Student: The target is acyl carrier protein from Hyphomicrobiales: MTDETTLIPEISDVLESVTNKRVELSPEMNIVNDLGLDSIAVMNFCMALEDRFDISIPLNDMASVVTVADLANTIETLRSNA

The starting nanobody, numbered sequentially along its chain, is: EVQLVESGGGLVQTGGSLRLSCTASGSISSFGLVGWYRQVPGTQYELVAGILLNVKLLYEDSVKGRFTISRDNAKNTLYLQMNSLKPEDTGMYYCAGRKETPRDYSWGQGTQVTVSS

Computed backbone of the complex, before any changes:
Amino acid sequence: MTDETTLIPEISDVLESVTNKRVELSPEMNIVNDLGLDSIAVMNFCMALEDRFDISIPLNDMASVVTVADLANTIETLRSNA
Amino acid sequence: EVQLVESGGGLVQTGGSLRLSCTASGSISSFGLVGWYRQVPGTQYELVAGILLNVKLLYEDSVKGRFTISRDNAKNTLYLQMNSLKPEDTGMYYCAGRKETPRDYSWGQGTQVTVSS
């Protein structure tokens, strides 16, 4: 269990706010394939995460995120460097 | 600094076409993400079509095959060609661009698109 798992509930809250659906998230879930987000929905989701966590996610990172764990790790890294 | 001005909105019948234009006072390519956002009543602004990192075209699934984003760097103008319009495409469309460092957005004033049945 890593520090990323403490972020997953907050990430789920943001996902609900942009999709209006509650989804139980697990670290291995694929943002596109398992959550059904198209490329623009992923961008909108990431921008909402920036606001929630007061971070700036590089556009390259938004374009390359794959799993919930990847996203949680990215958020934690950016918060630590802020 | 960079000002964005939209045009081309209006009233059109289902199945019709519109071409939105967004003229920038500076370089469109200076934005890491530039595109068209739509606000539908009761919702947040949604990116409908965008150019990411000057190379990747992004489209909302509901508009793929119907909308085409393009730009003319010589004219500092971004375009959205909207074909086969449907009533659900109705909304206020905004041209906006995002800079990376620091994170900052430039927004136009919006142009109304209304599609009648």
């Amino acid at each position: 269990m890593t520090d990323e798992t403490t972020l997953i509930p907050e990430i789920s809250d943001v996902l609900e706010s942009v999709t209006n659906k509650r989804v139980e998230l697990s670290p291995e879930m694929n943002i596109v394939n398992d959550l059904g987000l198209d490329s623009i929905a992923v961008m909108n989701f990431c921008m909402a995460l920036e606001d929630r966590f007061d971070i700036s996610i590089p556009l390259n990172d938004m374009a390359s995120v794959v799993t919930v764990a990847d996203l949680a790790n990215t958020i934690e890294t950016l918060r630590s460097n802020a | 600094e960079v000002q964005l001005v939209e045009s081309g909105g209006g009233l059109v019948q289902t199945g019709g076409s519109l071409r939105l234009s967004c003229t920038a006072s500076g370089s469109i390519s200076s934005f890491g993400l530039v595109g068209w956002y739509r606000q539908v009543p009761g919702t947040q602004y949604e990116l409908v079509a965008g150019i990411l990192l000057n190379v990747k075209l992004l489209y909302e699934d509901s508009v793929k095959g119907r909308f085409t984003i393009s730009r003319d760097n010589a004219k500092n103008t971004l375009y959205l060609q909207m074909n086969s319009l449907k009533p659900e495409d109705t909304g206020m469309y905004y041209c906006a661009g995002r800079k990376e460092t620091p994170r900052d957005y430039s927004w136009g004033q919006g142009t109304q698109v209304t599609v009648s049945s």

All structures and binding effects here are computed predictions, not measurements.

What does the binder mutation L57T do?

Tutor: Predicted affinity is essentially unchanged. Neither leucine nor threonine at this CDR2 position makes lasting contact with the target. The starting design remains the template, the best design so far, on which each variant is built.

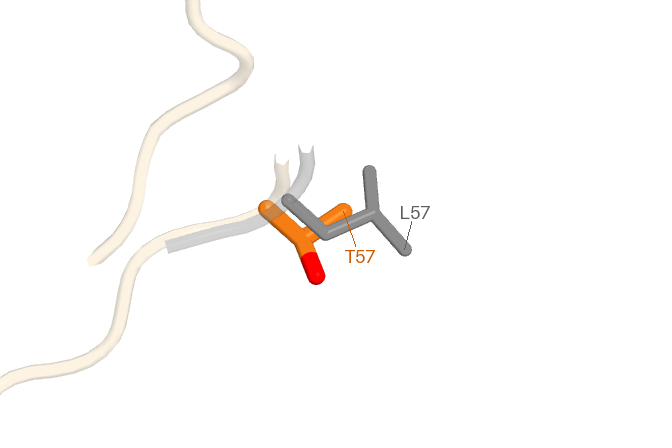
L57T, with the old side chain gray and the new one orange; target residues, blue in close-ups, are too distant to appear here. These views use one predicted model apiece and draw its polar contacts as dashes; the discussion ignores those that don't recur across predictions.

Student: What about G32L+R103T?

Tutor: It scores far below the template. G32 in CDR1 only grazes the target's L59, but R103 in CDR3 forms salt bridges with the target's E50 and D51 and hydrogen-bonds to its I55 backbone. Threonine lacks that reach and charge. Still, the variant cannot be placed reliably on the target, and either mutation could be responsible.

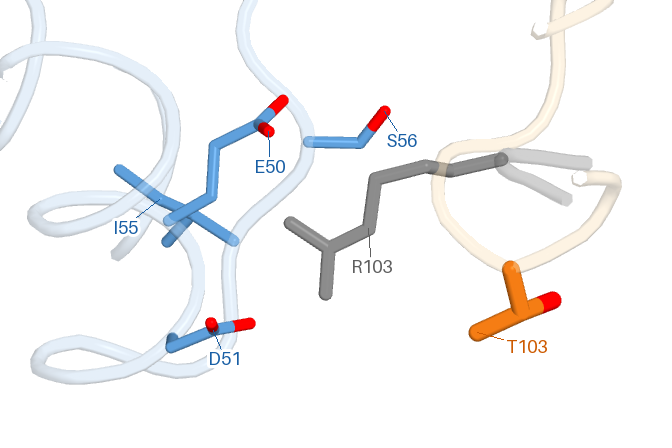
R103T, overlaid on the template's pose, with target residues E50, D51, I55 and S56.

Student: And L53F+Y105R?

Tutor: Predicted affinity increases greatly, and this becomes the template. In CDR2, F53 lies against the target's L59 and N60 as leucine did, perhaps covering them better with its broad ring. In CDR3, R105 largely gives up tyrosine's contact with the target's M47, which the binder's L33 and L47 now meet. L47 also gains a backbone hydrogen bond to the target's N44, while R103 loses its salt bridge to the target's E50. Neither mutation can be credited alone.

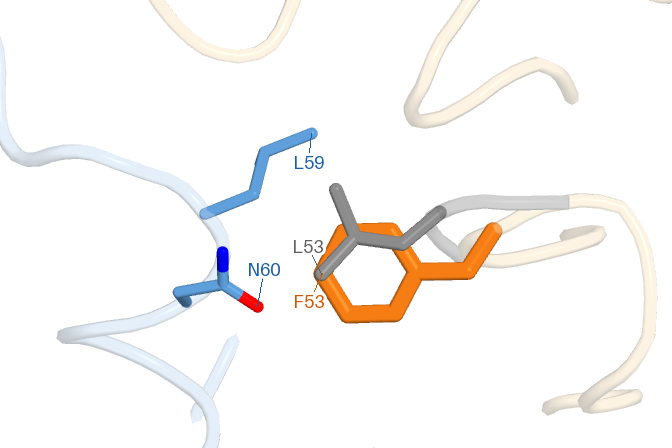
L53F beside target residues L59 and N60.

Student: How does F53N+R98L fare?

Tutor: It is expected to be a much weaker binder, with no dependable bound structure. Asparagine replaces the ring at 53 with a small polar group. In CDR3, leucine cannot reproduce R98's salt bridge to the target's E50 or its hydrogen bond to the target's I57 backbone. Both losses plausibly matter.

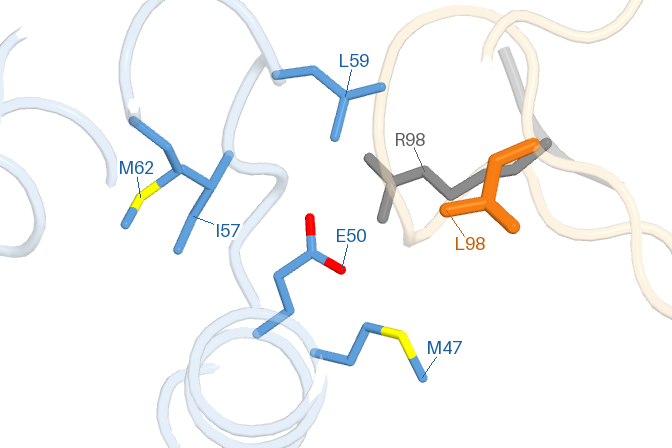
R98L with target residues M47, E50, I57, L59 and M62.

Student: What happens with L33W?

Tutor: Predicted affinity decreases sharply. L33 in CDR1 rests against the target's hydrophobic M47 and L59. Tryptophan is also hydrophobic but much bulkier, so crowding is a reasonable inference, though there is no trustworthy pose to confirm it.

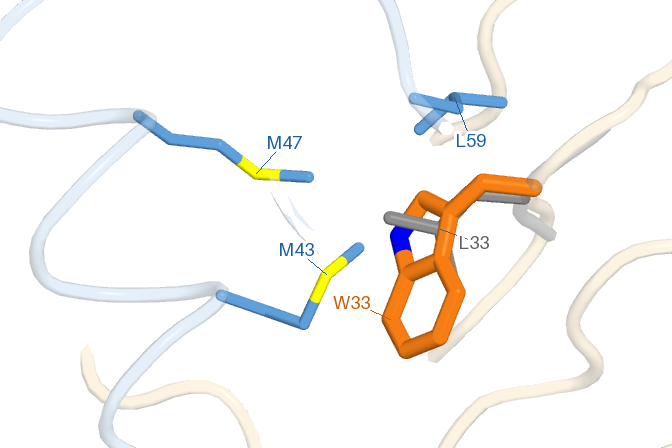
L33W with target residues M43, M47 and L59.

Student: What comes of R98K+R105W?

Tutor: It scores below the template. K98 keeps arginine's contacts and adds the target's S56 and M62, while W105 sits against the target's M47 and hydrogen-bonds to its E50. However, the binder's L33 and L47 lose their packing on M47, and its E100 loses a backbone-to-backbone hydrogen bond with the target's L59. Those losses may outweigh the local gains.

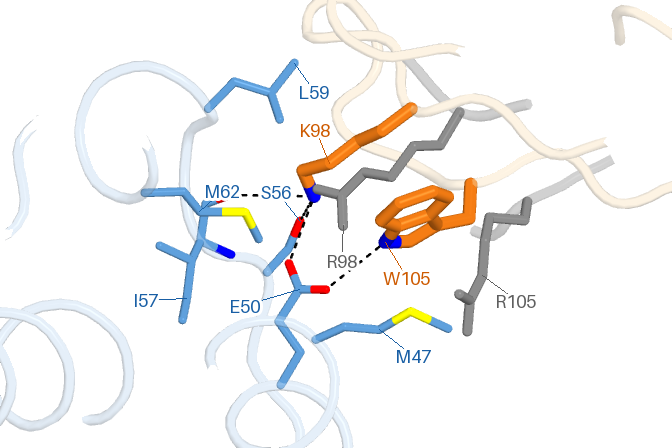
R98K+R105W with target residues M47, E50, S56, I57, L59 and M62.

Student: And K56G?

Tutor: That is expected to hurt. K56 in CDR2 hydrogen-bonds to the target's S39, whereas glycine holds no stable contact. The missing bond may explain it, and glycine could also loosen the loop.

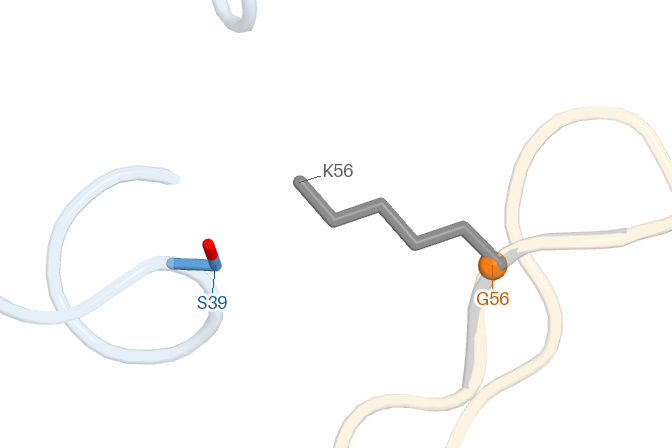
K56G beside target residue S39.

Student: What does R98Y do?

Tutor: It scores far below the template, and its placement is uncertain. Arginine pairs with the target's E50, bonds to its I57 backbone and lies against its L59. A rigid, neutral tyrosine cannot form the salt bridge, suggesting that this site prefers a flexible, positive side chain.

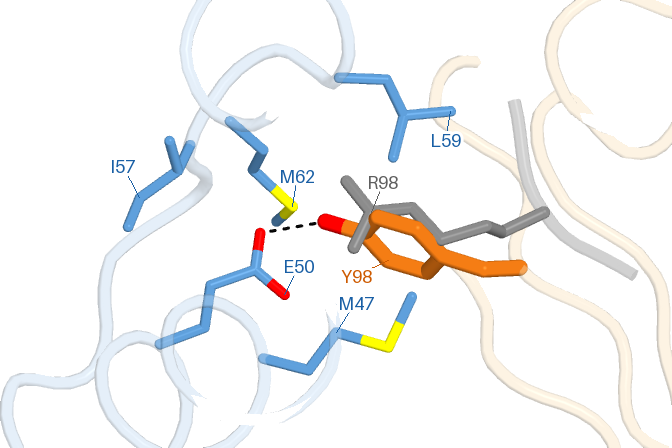
R98Y with target residues M47, E50, I57, L59 and M62.

Student: How about L58S?

Tutor: Predicted affinity decreases greatly. The binder's L58, in CDR2, nestles against the target's I40. Small, polar serine probably leaves that hydrophobic side chain uncovered, although no convincing complex emerges to show this.

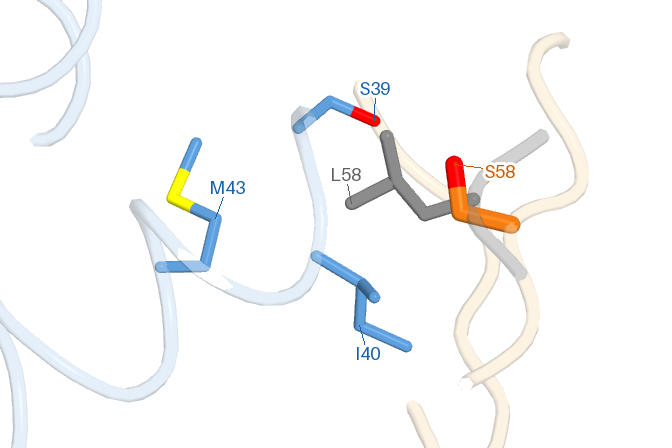
L58S with target residues S39, I40 and M43.

Student: What is the effect of E100D+R103T?

Tutor: This CDR3 pair is expected to give a weaker binder. E100 lies along the target's P58, L59 and N60, hydrogen-bonding to the latter two. The shorter aspartate keeps some bonds but loses the packing. T103 gives up arginine's contacts, including salt bridges to the target's D51 and D54. The binder's R105 gains a bridge to the target's E50, apparently too little compensation.

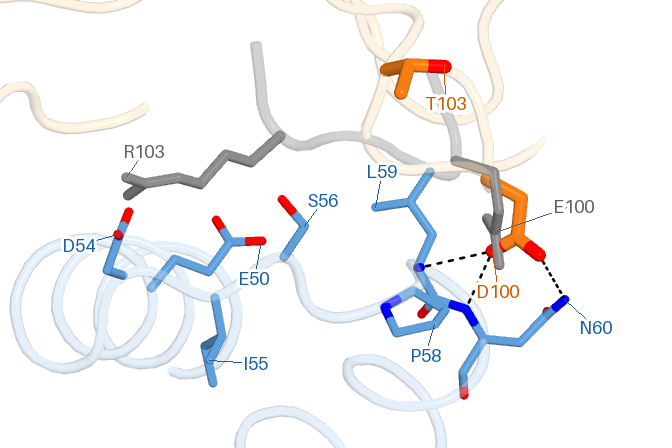
E100D+R103T with target residues E50, D54, I55, S56, P58, L59 and N60.

Student: And L58Y?

Tutor: It scores far below the template, with no reliable binding arrangement. Tyrosine could in principle cover the target's I40 as leucine does, but its larger, flat ring may not fit there.

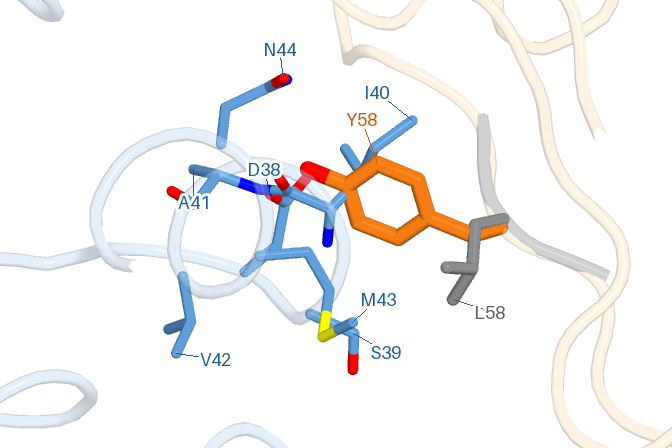
L58Y, overlaid on the template's pose, with target residues D38 through N44.

Student: Where does L33V+L58E land?

Tutor: It is expected to bind much more weakly. Valine shortens the side chain that meets the target's M47 and L59, and glutamate puts a charge where leucine meets the target's I40. The new contacts cannot be modelled with confidence, and this pair does not separate the two effects.

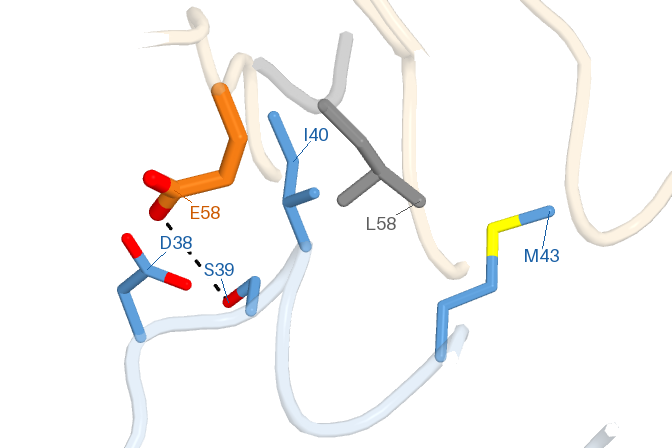
L58E with target residues D38, S39, I40 and M43.

Student: What about F53L+T101D?

Tutor: Predicted affinity decreases steeply. Back as leucine, residue 53 only skims the target's L59 and N60. In CDR3, T101 rests on the target's P58, whereas D101 merely brushes its S56, and the binder's E100 loses backbone bonds too. This fits a useful role for phenylalanine, but aspartate may contribute to the drop.

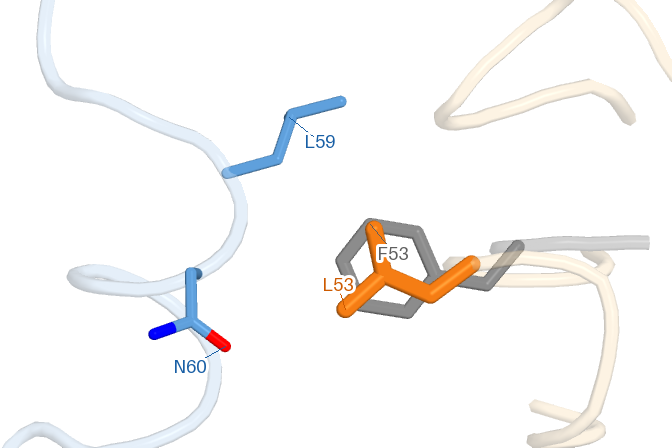
F53L beside target residues L59 and N60.

Student: How does K99L compare?

Tutor: It scores below the template. Lysine and leucine at this CDR3 position both hardly reach the target's L59, so the contacts do not explain the decrease.

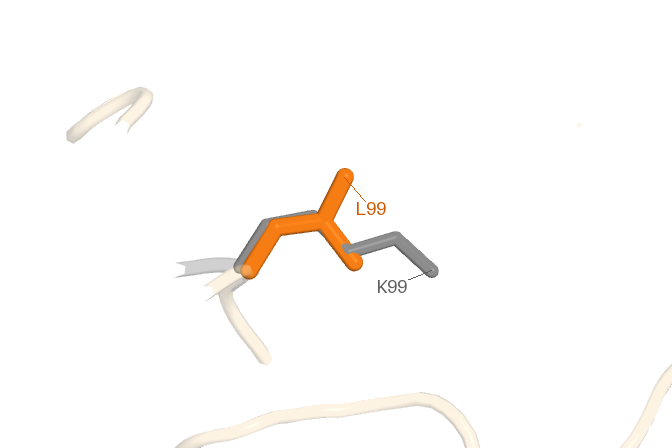
K99L, with no target residue near enough to draw.

Student: And R98K+R103T?

Tutor: The pair is expected to hurt. K98 again preserves the salt bridge to the target's E50, but T103 retains only a backbone hydrogen bond to the target's S56, losing the bridges to its D51 and D54. The binder's R105 picks up E50, while its E100 loses some contacts. Every variant with R103T has scored lower, which points toward arginine, though none isolates the mutation.

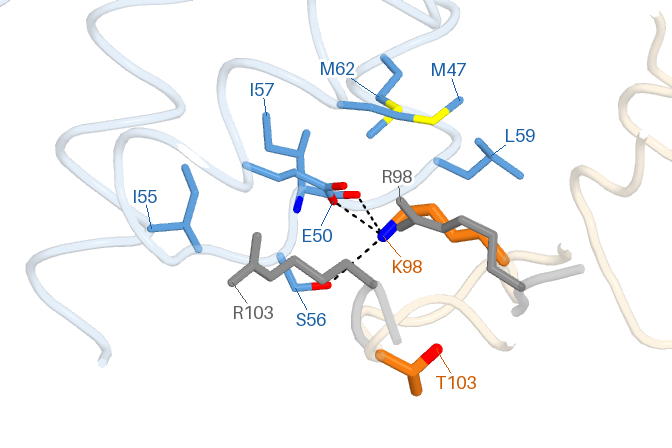
R98K+R103T with target residues M47, E50, I55, S56, I57, L59 and M62.

Student: What does P102S do?

Tutor: Predicted affinity increases, making this the new template. Both proline and serine at this CDR3 position only graze the target's S56, and the binder's E100 actually loses some contacts, so the interface offers no clear explanation. Removing proline's backbone constraint might let the loop settle more comfortably.

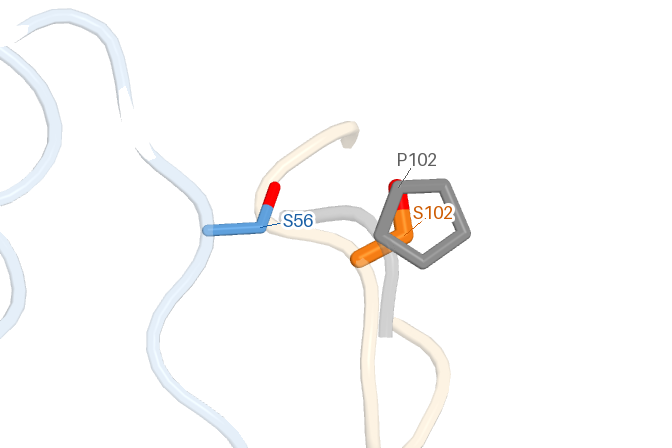
P102S beside target residue S56.

Student: What happens with L58E+T101N?

Tutor: It scores about level with the template, which is kept. E58 trades leucine's contact with the target's I40 for a hydrogen bond to its S39 and packing on its M43. N101 has only a faint contact with the target's P58, where threonine rested. Glutamate's new contacts may offset the losses. That casts suspicion on L33V in the earlier pair, although the template also differs.

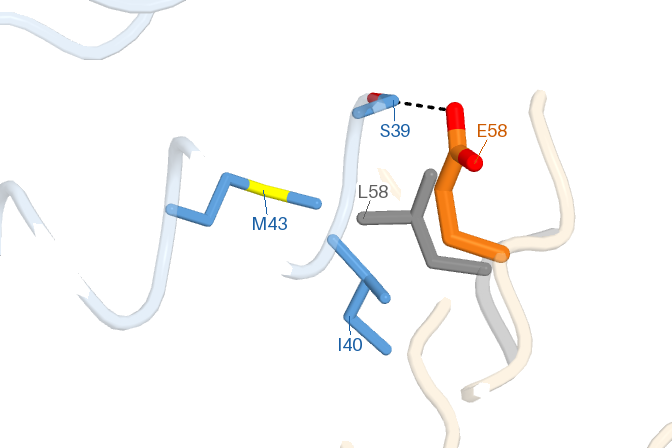
L58E with target residues S39, I40 and M43.

Student: And V55T?

Tutor: Predicted affinity stays about the same, so the template stands. Neither valine nor the similarly sized threonine at this CDR2 position engages the target consistently.

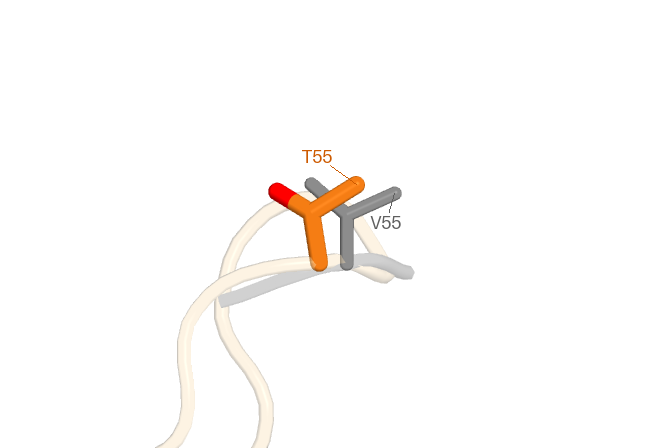
V55T, with no target residue near enough to draw.

Student: How does L33M+L58Y fare?

Tutor: It is expected to be a far weaker binder, and its position on the target is unresolved. It replaces the leucine against the target's M47 and L59 and the one against its I40. L58Y alone was very costly on the previous template, so little can be concluded about methionine.

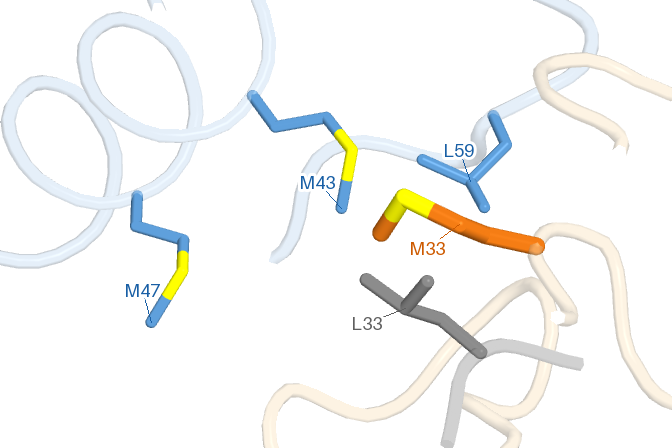
L33M with target residues M43, M47 and L59.

Student: Which design is best overall?

Tutor: The one carrying L53F+P102S+Y105R. It scores far above the start, and its interface is predicted with moderate confidence. Its sequence is: EVQLVESGGGLVQTGGSLRLSCTASGSISSFGLVGWYRQVPGTQYELVAGILFNVKLLYEDSVKGRFTISRDNAKNTLYLQMNSLKPEDTGMYYCAGRKETSRDRSWGQGTQVTVSS

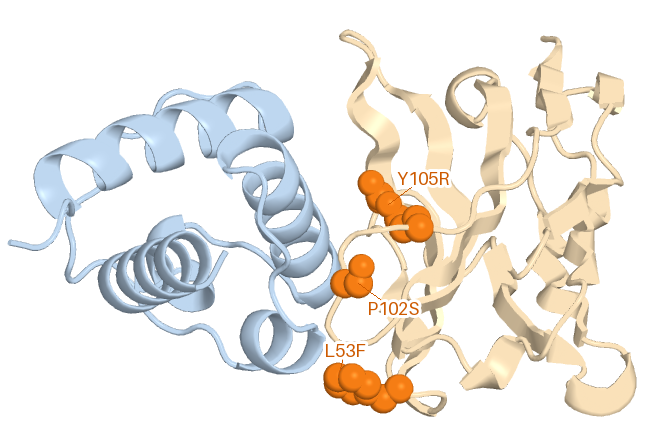
The final complex, with the target pale blue, the binder pale orange and side chains that differ from the start as orange spheres.

Student: What does this target want from a binder?

Tutor: The predictions favor well-fitted hydrophobic side chains over the target's I40, M43, M47 and L59, supplied by the binder's L33, Y37, L47, L52, F53 and L58. Leucine suits 33 and 58, though glutamate at 58 is tolerated in one combination. Phenylalanine at 53 is favored together with arginine at 105.

They also favor long, positive side chains facing the target's acidic patch: R98 for its E50, and R103 for its D51 and D54, both also bonding to the target's backbone. The binder's E100 and T101 hold the target's stretch from P58 to N60. Serine is preferred to proline at 102, and the lysines at 56 and 99 are worth keeping.

The predictions argue against tryptophan at 33, serine or tyrosine at 58 and loss of the charge at 98, and, less directly, against shortening 100 or 103.